A phenylalanine on a loop, with a lysine and an arginine on the helices either side of it, marks the binding site on this target, a KTSC domain-containing protein from Mesorhizobium.

Target sequence: MPSTSIRKTEYDPDRRILSVWFVATGKRYEFEGVPPETFAAFRAAFAKGRYFNDHIRNNFRYHLVASDSDPG

Starting nanobody sequence: ELQLVESGGGLVQAGGSLTVSCAASGRISGADQLGWSRQAPGKERELVAGITRGGRIYYADTVKGRFTISRDNAKNTLYLQMNSLKPEDTAMYYCAAQLYLTRYSFEDYWGQGTQVTVSG

A model of the two together, with the target as the first chain:
């Protein structure tokens, strides 16, 4: 089972926003409406990349935060 | 800064054995989870074995019974013993450490990898 390489996460339980930074791009994505119990399961998973792909990636609206692709 | 350095990769015949090692130049002993992932050309990285601070262990189905993860606290080193190797085990093997920074965050550290090549 392939997994996504995650560098870092931060979760805001009051806003229910999950931030994920990926190793490959260094970019941060914010996922909206993530329940606290989903983050707890994510944090506890052995294969966090697999958990993310199975339970988070396609289950919550998300957006890219601060992008190096912004042309100047 | 946590650095992880893998070693012990190489060329081995199918059916053979090889041990890969991961040494930390930092606070790997404080990691909440340690693990080995592998990536073959054209494939996504796959967790093959993991161990928690409390000693709970995970193996992917494709390696269960053939691979053994262990750690040596005195040497601050994580090991993966690979037995009964098959050509499909050919991959770059990466060591990773996961730190639970707070109840609401975690961070992963990755090594540069060591190549394991299994010839038929």
């Amino acid at each position: 089972m392939p997994s996504t390489s995650i560098r870092k996460t931060e979760y805001d339980p009051d806003r229910r926003i999950l931030s994920v930074w990926f190793v490959a791009t260094g970019k941060r994505y914010e996922f909206e409406g993530v329940p606290p119990e989903t983050f707890a399961a994510f944090r506890a998973a052995f294969a966090k990349g697999r958990y993310f792909n199975d339970h988070i990636r396609n289950n919550f609206r998300y957006h890219l935060v601060a992008s190096d692709s912004d042309p100047g | 800064e946590l650095q992880l350095v893998e070693s012990g990769g190489g060329l081995v015949q199918a059916g053979g054995s090889l041990t890969v090692s991961c040494a930390a130049s930092g606070r790997i002993s404080g990691a909440d989870q340690l693990g080995w992932s592998r990536q073959a050309p054209g494939k996504e990285r796959e967790l093959v074995a993991g161990i928690t601070r409390g000693g709970r262990i995970y193996y992917a189905d494709t390696v269960k019974g053939r691979f053994t993860i262990s750690r040596d606290n005195a040497k601050n080193t994580l090991y993966l013993q690979m037995n009964s190797l098959k050509p499909e085990d050919t991959a770059m093997y990466y060591c990773a450490a996961q730190l639970y920074l707070t109840r609401y965050s975690f961070e992963d550290y990755w090594g540069q990898g060591t190549q394991v090549t299994v010839s038929g």

All structures and outcomes here are computed predictions, with no experiment behind them. Residues are numbered sequentially along each chain, not by an antibody scheme.

At the start, the binder's CDR3 pairs backbone to backbone with the target strand from R7 to Y11, while CDR1, CDR2 and framework residues surround target F46. Every mutation is in the binder, and each mutant is compared with the parent sequence, the best design so far.

What do T102Q and F106E, both in CDR3, do together?

Result: The mutant is expected to be a much weaker binder. In the parent, T102 hydrogen-bonds to target R43, and F106 nestles among target T9, F39, F42, R43 and K48. The mutant cannot be placed reliably, perhaps because glutamate brings a charge into that largely hydrophobic pocket.

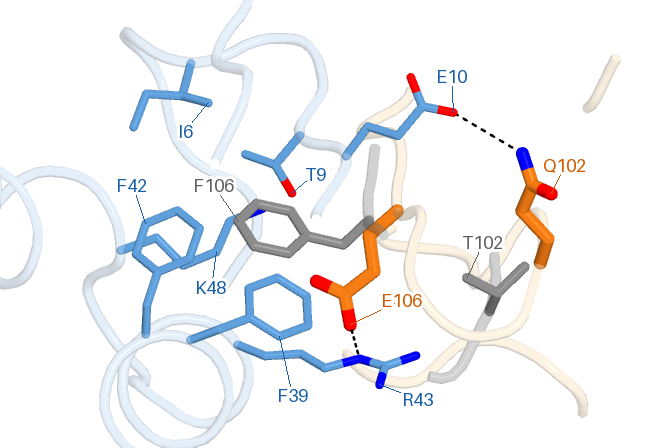
F106E and T102Q near target F39, F42 and R43, with old side chains gray, new ones orange and target residues blue. Only one of the repeated predictions is pictured each time, with dashes for its possible hydrogen bonds; the description keeps to bonds found in a majority of the models.

How does Q33F in CDR1 fare?

Result: An equally strong binder is expected. Phenylalanine rests on target F46 as glutamine does, but cannot hydrogen-bond to its backbone, which suggests that bond is dispensable.

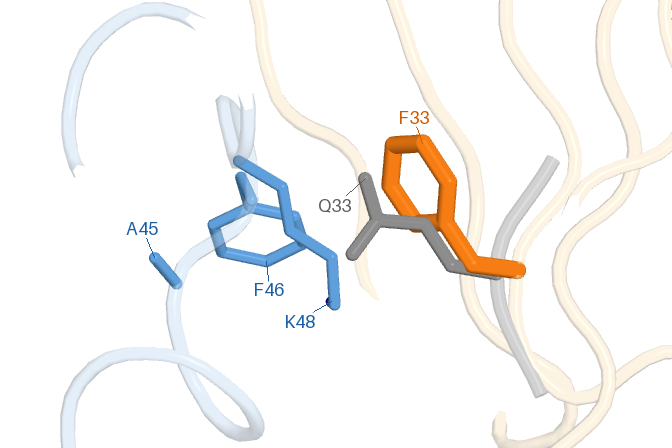
Q33F beside target A45, F46 and K48.

What follows from shortening two CDR3 side chains with R103G and F106V?

Result: This is expected to be a weaker binder. Valine keeps the backbone pairing with target T9 and touches K48, but does not reach F39, F42 or R43. Position 103 only grazes the target either way. A less filled pocket or a looser loop could be responsible.

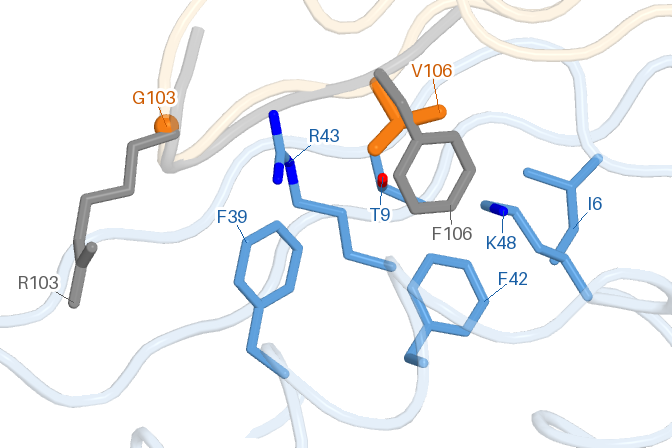
F106V and R103G with target T9, F39, F42 and K48.

What if two CDR3 aromatics become aliphatic, through Y100I and F106L?

Result: The mutant is expected to be a stronger binder and becomes the parent sequence. I100 still leans on target R43, without tyrosine's hydrogen bond. L106 contacts target F42, R43 and K48, while binder Y104 picks up target F39. Nonpolar packing may outweigh the lost bonds, though neither mutation can be credited alone.

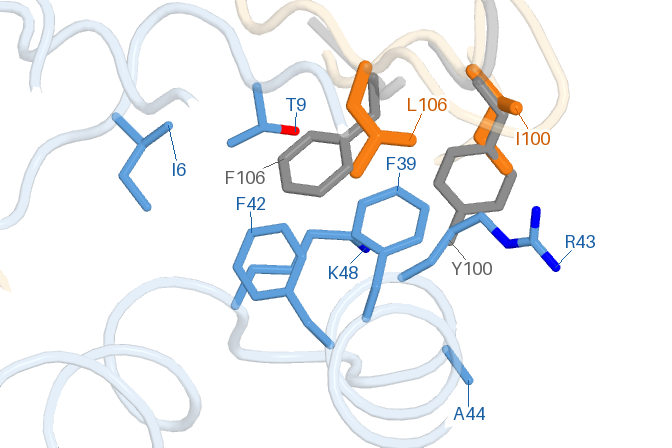
F106L and Y100I among target F39, F42, R43 and K48.

How do Y104M and S105N in CDR3 compare?

Result: A much weaker binder is expected, and no reliable arrangement of the complex emerges. In the parent, Y104 pairs with target Y11 and lies against Y11, P13 and F39, whereas S105 hardly engages. Losing the ring seems the likelier cause.

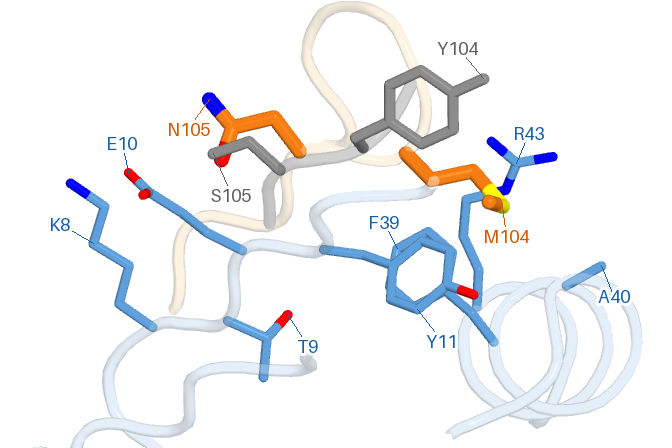
Y104M and S105N laid onto the parent's pose, near target E10, Y11 and F39.

What does R103G do by itself?

Result: It is expected to make a much weaker binder. Arginine only brushes target F39 and R43, and glycine even adds a backbone bond to R43, so local contacts do not explain this. Elsewhere, binder Q33 and E44 lose hydrogen bonds to target F46 and T4. Glycine may leave CDR3 too flexible.

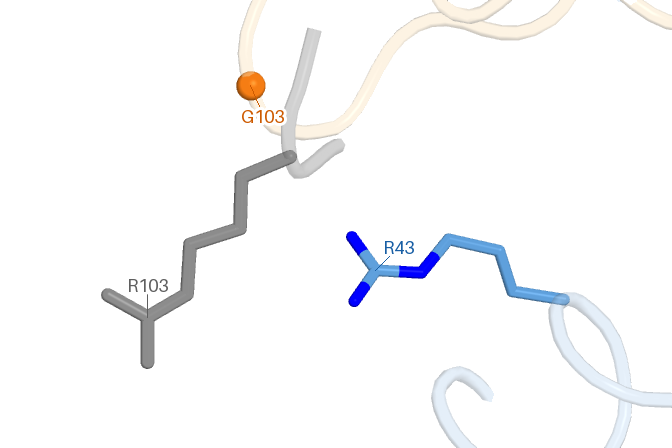
R103G beside target R43.

What happens with D108I, late in CDR3?

Result: This mutant is expected to be a stronger binder, and it is carried forward. Isoleucine preserves the backbone pairing with target R7 and shifts its packing from R7 to I6. A hydrophobic neighbor probably suits I6 better than a carboxylate does.

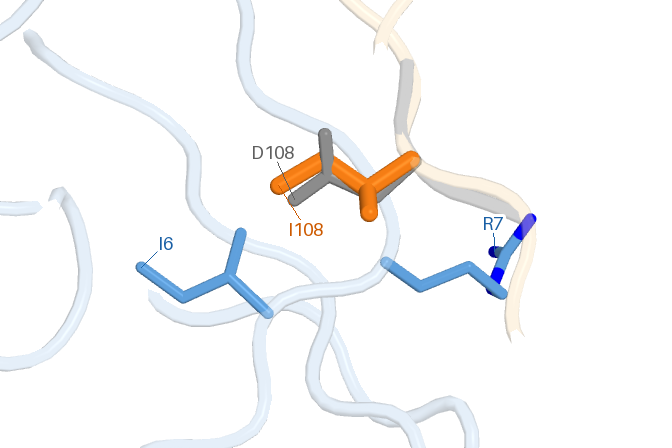
D108I with target I6 and R7.

Where do T102R and I108Q leave the design?

Result: It is expected to be a far weaker binder. Glutamine trades packing against target I6 for a hydrogen bond to its backbone. T102 skims target R43, while R102 finds no lasting partner. Lost hydrophobic contact, or extra positive charge near R43, may be the cost.

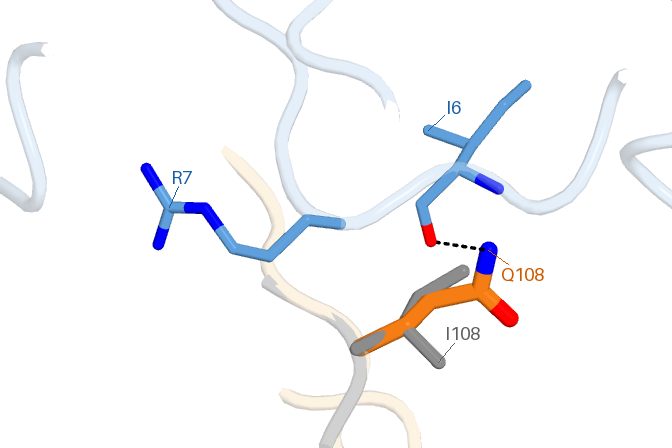
I108Q with target I6 and R7.

What about R56Q in CDR2 combined with S105N?

Result: Predicted binding is about unchanged. Position 56 largely lets go of target F46, and asparagine meets target E10 as serine does. This tolerance points further to Y104M as the cause of the earlier loss.

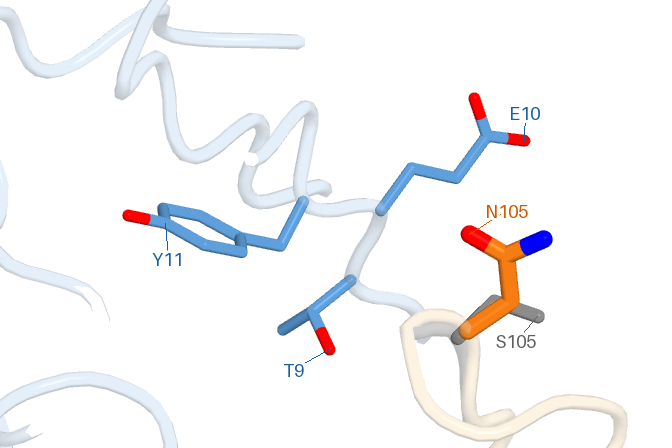
S105N along target T9, E10 and Y11.

How does Q33V fare alongside Q98D in CDR3?

Result: The mutant is expected to be a comparable binder. Aspartate turns a hydrogen bond with target K48 into a salt bridge, while valine stays against target F46 without bonding to its backbone. The effects may cancel, or both may be small.

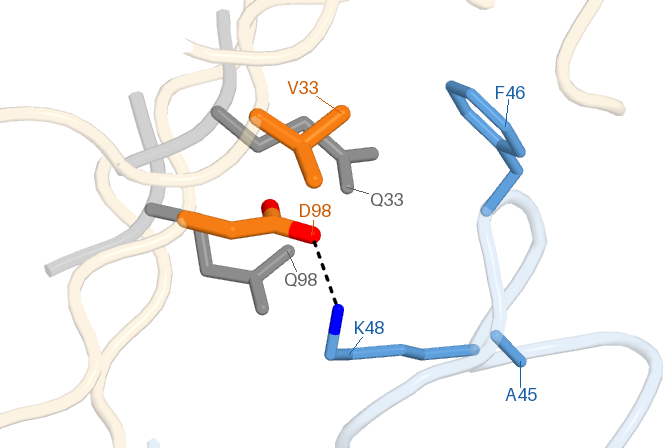
Q33V and Q98D near target F46 and K48.

What comes of Q98T with L106F?

Result: A stronger binder is expected, and both mutations enter the parent sequence. L106 packs only against target K48, whereas the ring also reaches T9, F39, F42 and R43. T98 still touches target K48, and binder Q33 takes over the hydrogen bond to it. Fuller packing is a plausible reason, but the two mutations are not separated.

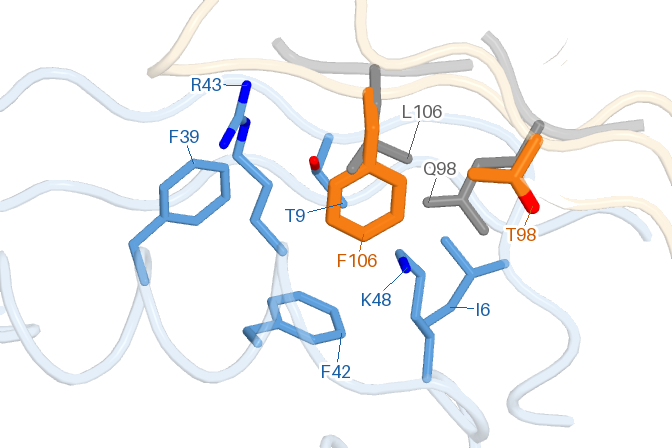
L106F and Q98T amid target T9, F39, F42, R43 and K48.

What is the effect of Q33M and R103Y?

Result: The binder is expected to be neither stronger nor weaker. Methionine leaves target F46 and K48 for A44 and A45, and tyrosine settles against target R43, which arginine only skirts. New packing may offset the lost hydrogen bonds.

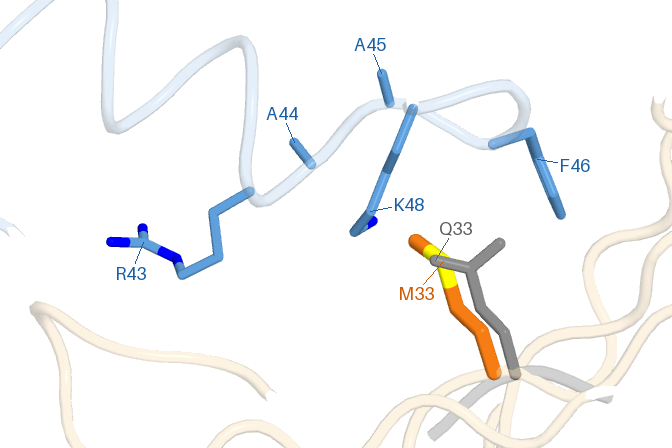
Q33M near target A44, A45, F46 and K48.

How does CDR3 respond to L101N and T102S?

Result: Expected strength stays about level. Serine retains threonine's backbone bond to target R43, and position 101 goes from a glancing touch on target K8 to no steady contact. Neither side chain appears to contribute much.

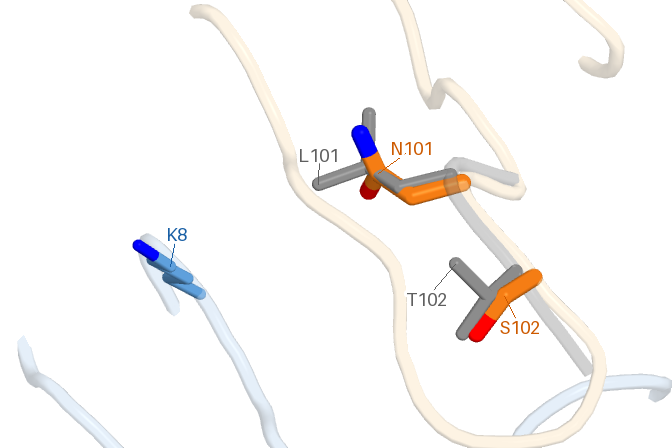
T102S and L101N with target K8.

What do the charged replacements Q33R and I108D bring?

Result: The mutant is expected to be a much weaker binder. Arginine bonds to the backbone of target R43 and A44, but puts a positive charge near K48, glutamine's former partner. Aspartate gives up the packing on target I6. Both could hurt.

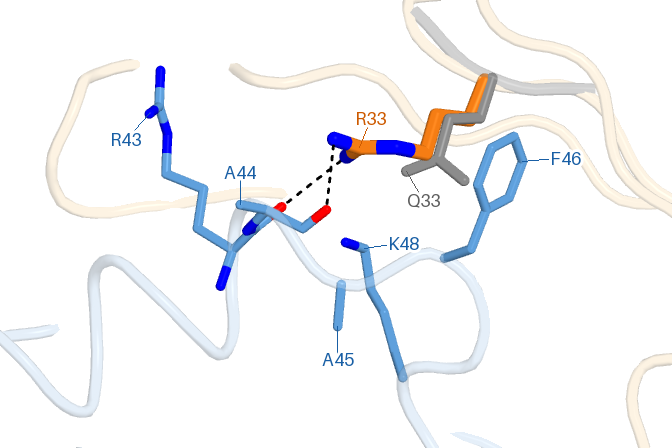
Q33R near target R43, A44, F46 and K48.

What if R103E reverses a charge in CDR3?

Result: A binder of similar strength is expected. Glutamate, unlike the parent's arginine, bonds to target R43, though only through its own backbone. With tyrosine also tolerated, glycine's penalty seems to concern loop shape more than charge.

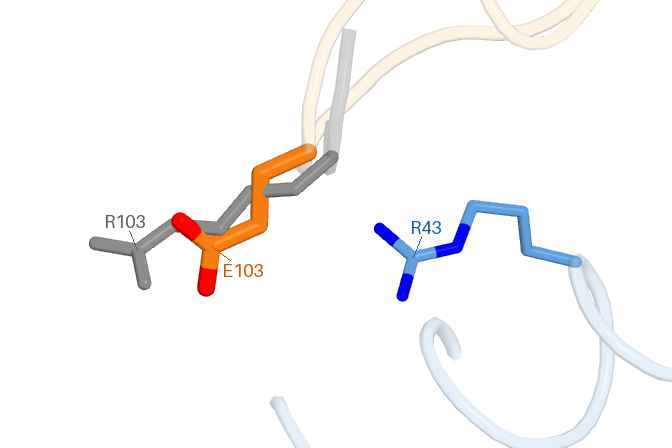
R103E beside target R43.

How does F106V fare alone?

Result: It is expected to bind about as strongly as the parent. Valine loses packing on target T9, F39 and F42, but keeps R43, K48 and the pairing with T9. The ring thus appears optional here, which cautions against crediting it alone for the earlier gain.

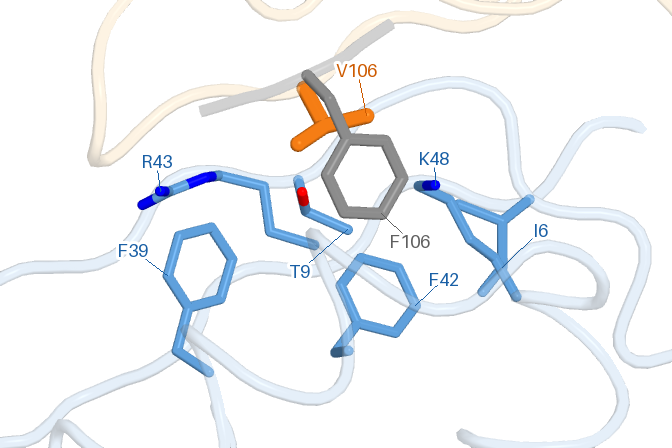
F106V among target T9, F39, F42, R43 and K48.

What do two tryptophans, Y58W in CDR2 and I108W, do?

Result: This is expected to be a far weaker binder. W58 adds target A47 to its contact with F46, and W108 spreads from target I6 to R7, F42 and K48, while binder L47 loses target F46. The added contacts do not explain the drop, though crowding might.

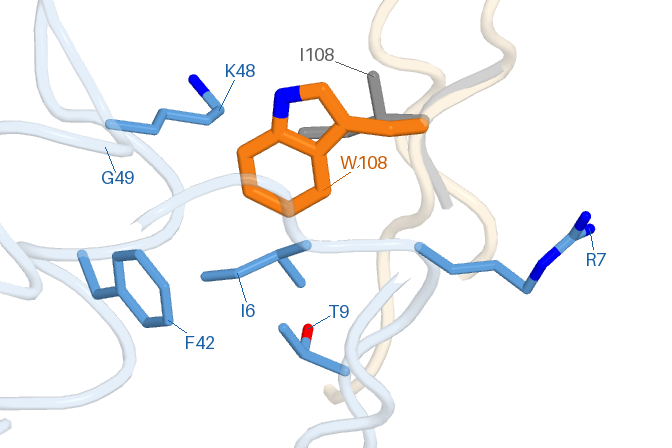
I108W with target I6, R7, F42 and K48.

The best design overall carries Q98T, Y100I and D108I, with position 106 back at phenylalanine. It is expected to be a much stronger binder than the start, and its interface is predicted with confidence.

Final sequence: ELQLVESGGGLVQAGGSLTVSCAASGRISGADQLGWSRQAPGKERELVAGITRGGRIYYADTVKGRFTISRDNAKNTLYLQMNSLKPEDTAMYYCAATLILTRYSFEIYWGQGTQVTVSG

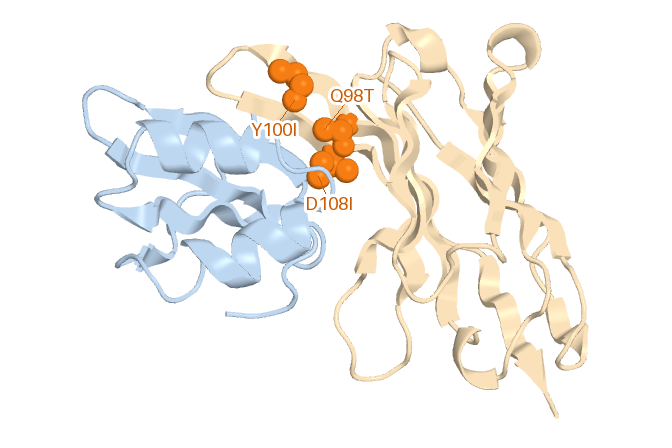
The final complex, with the target pale blue, the binder pale orange and side chains that differ from the start as orange spheres.

The predictions favor a CDR3 whose positions 104, 106 and 108 pair with the backbone of target Y11, T9 and R7. They favor tyrosine at 104, a hydrophobic side chain at 106, and isoleucine at 108 against target I6, the only gain traced to a single mutation. Binder I100 against target R43 and T98 against target K48 each belong to a favorable pair. Binder L47, T52 and Y58 cover target F46, while nearby position 33 accepts several uncharged side chains.

The clearest thing to avoid is glycine at 103. On the less direct evidence of double mutants, the predictions also disfavor a charge at 106, loss of the ring at 104, a polar or very bulky residue at 108, and a positive charge beside target K48.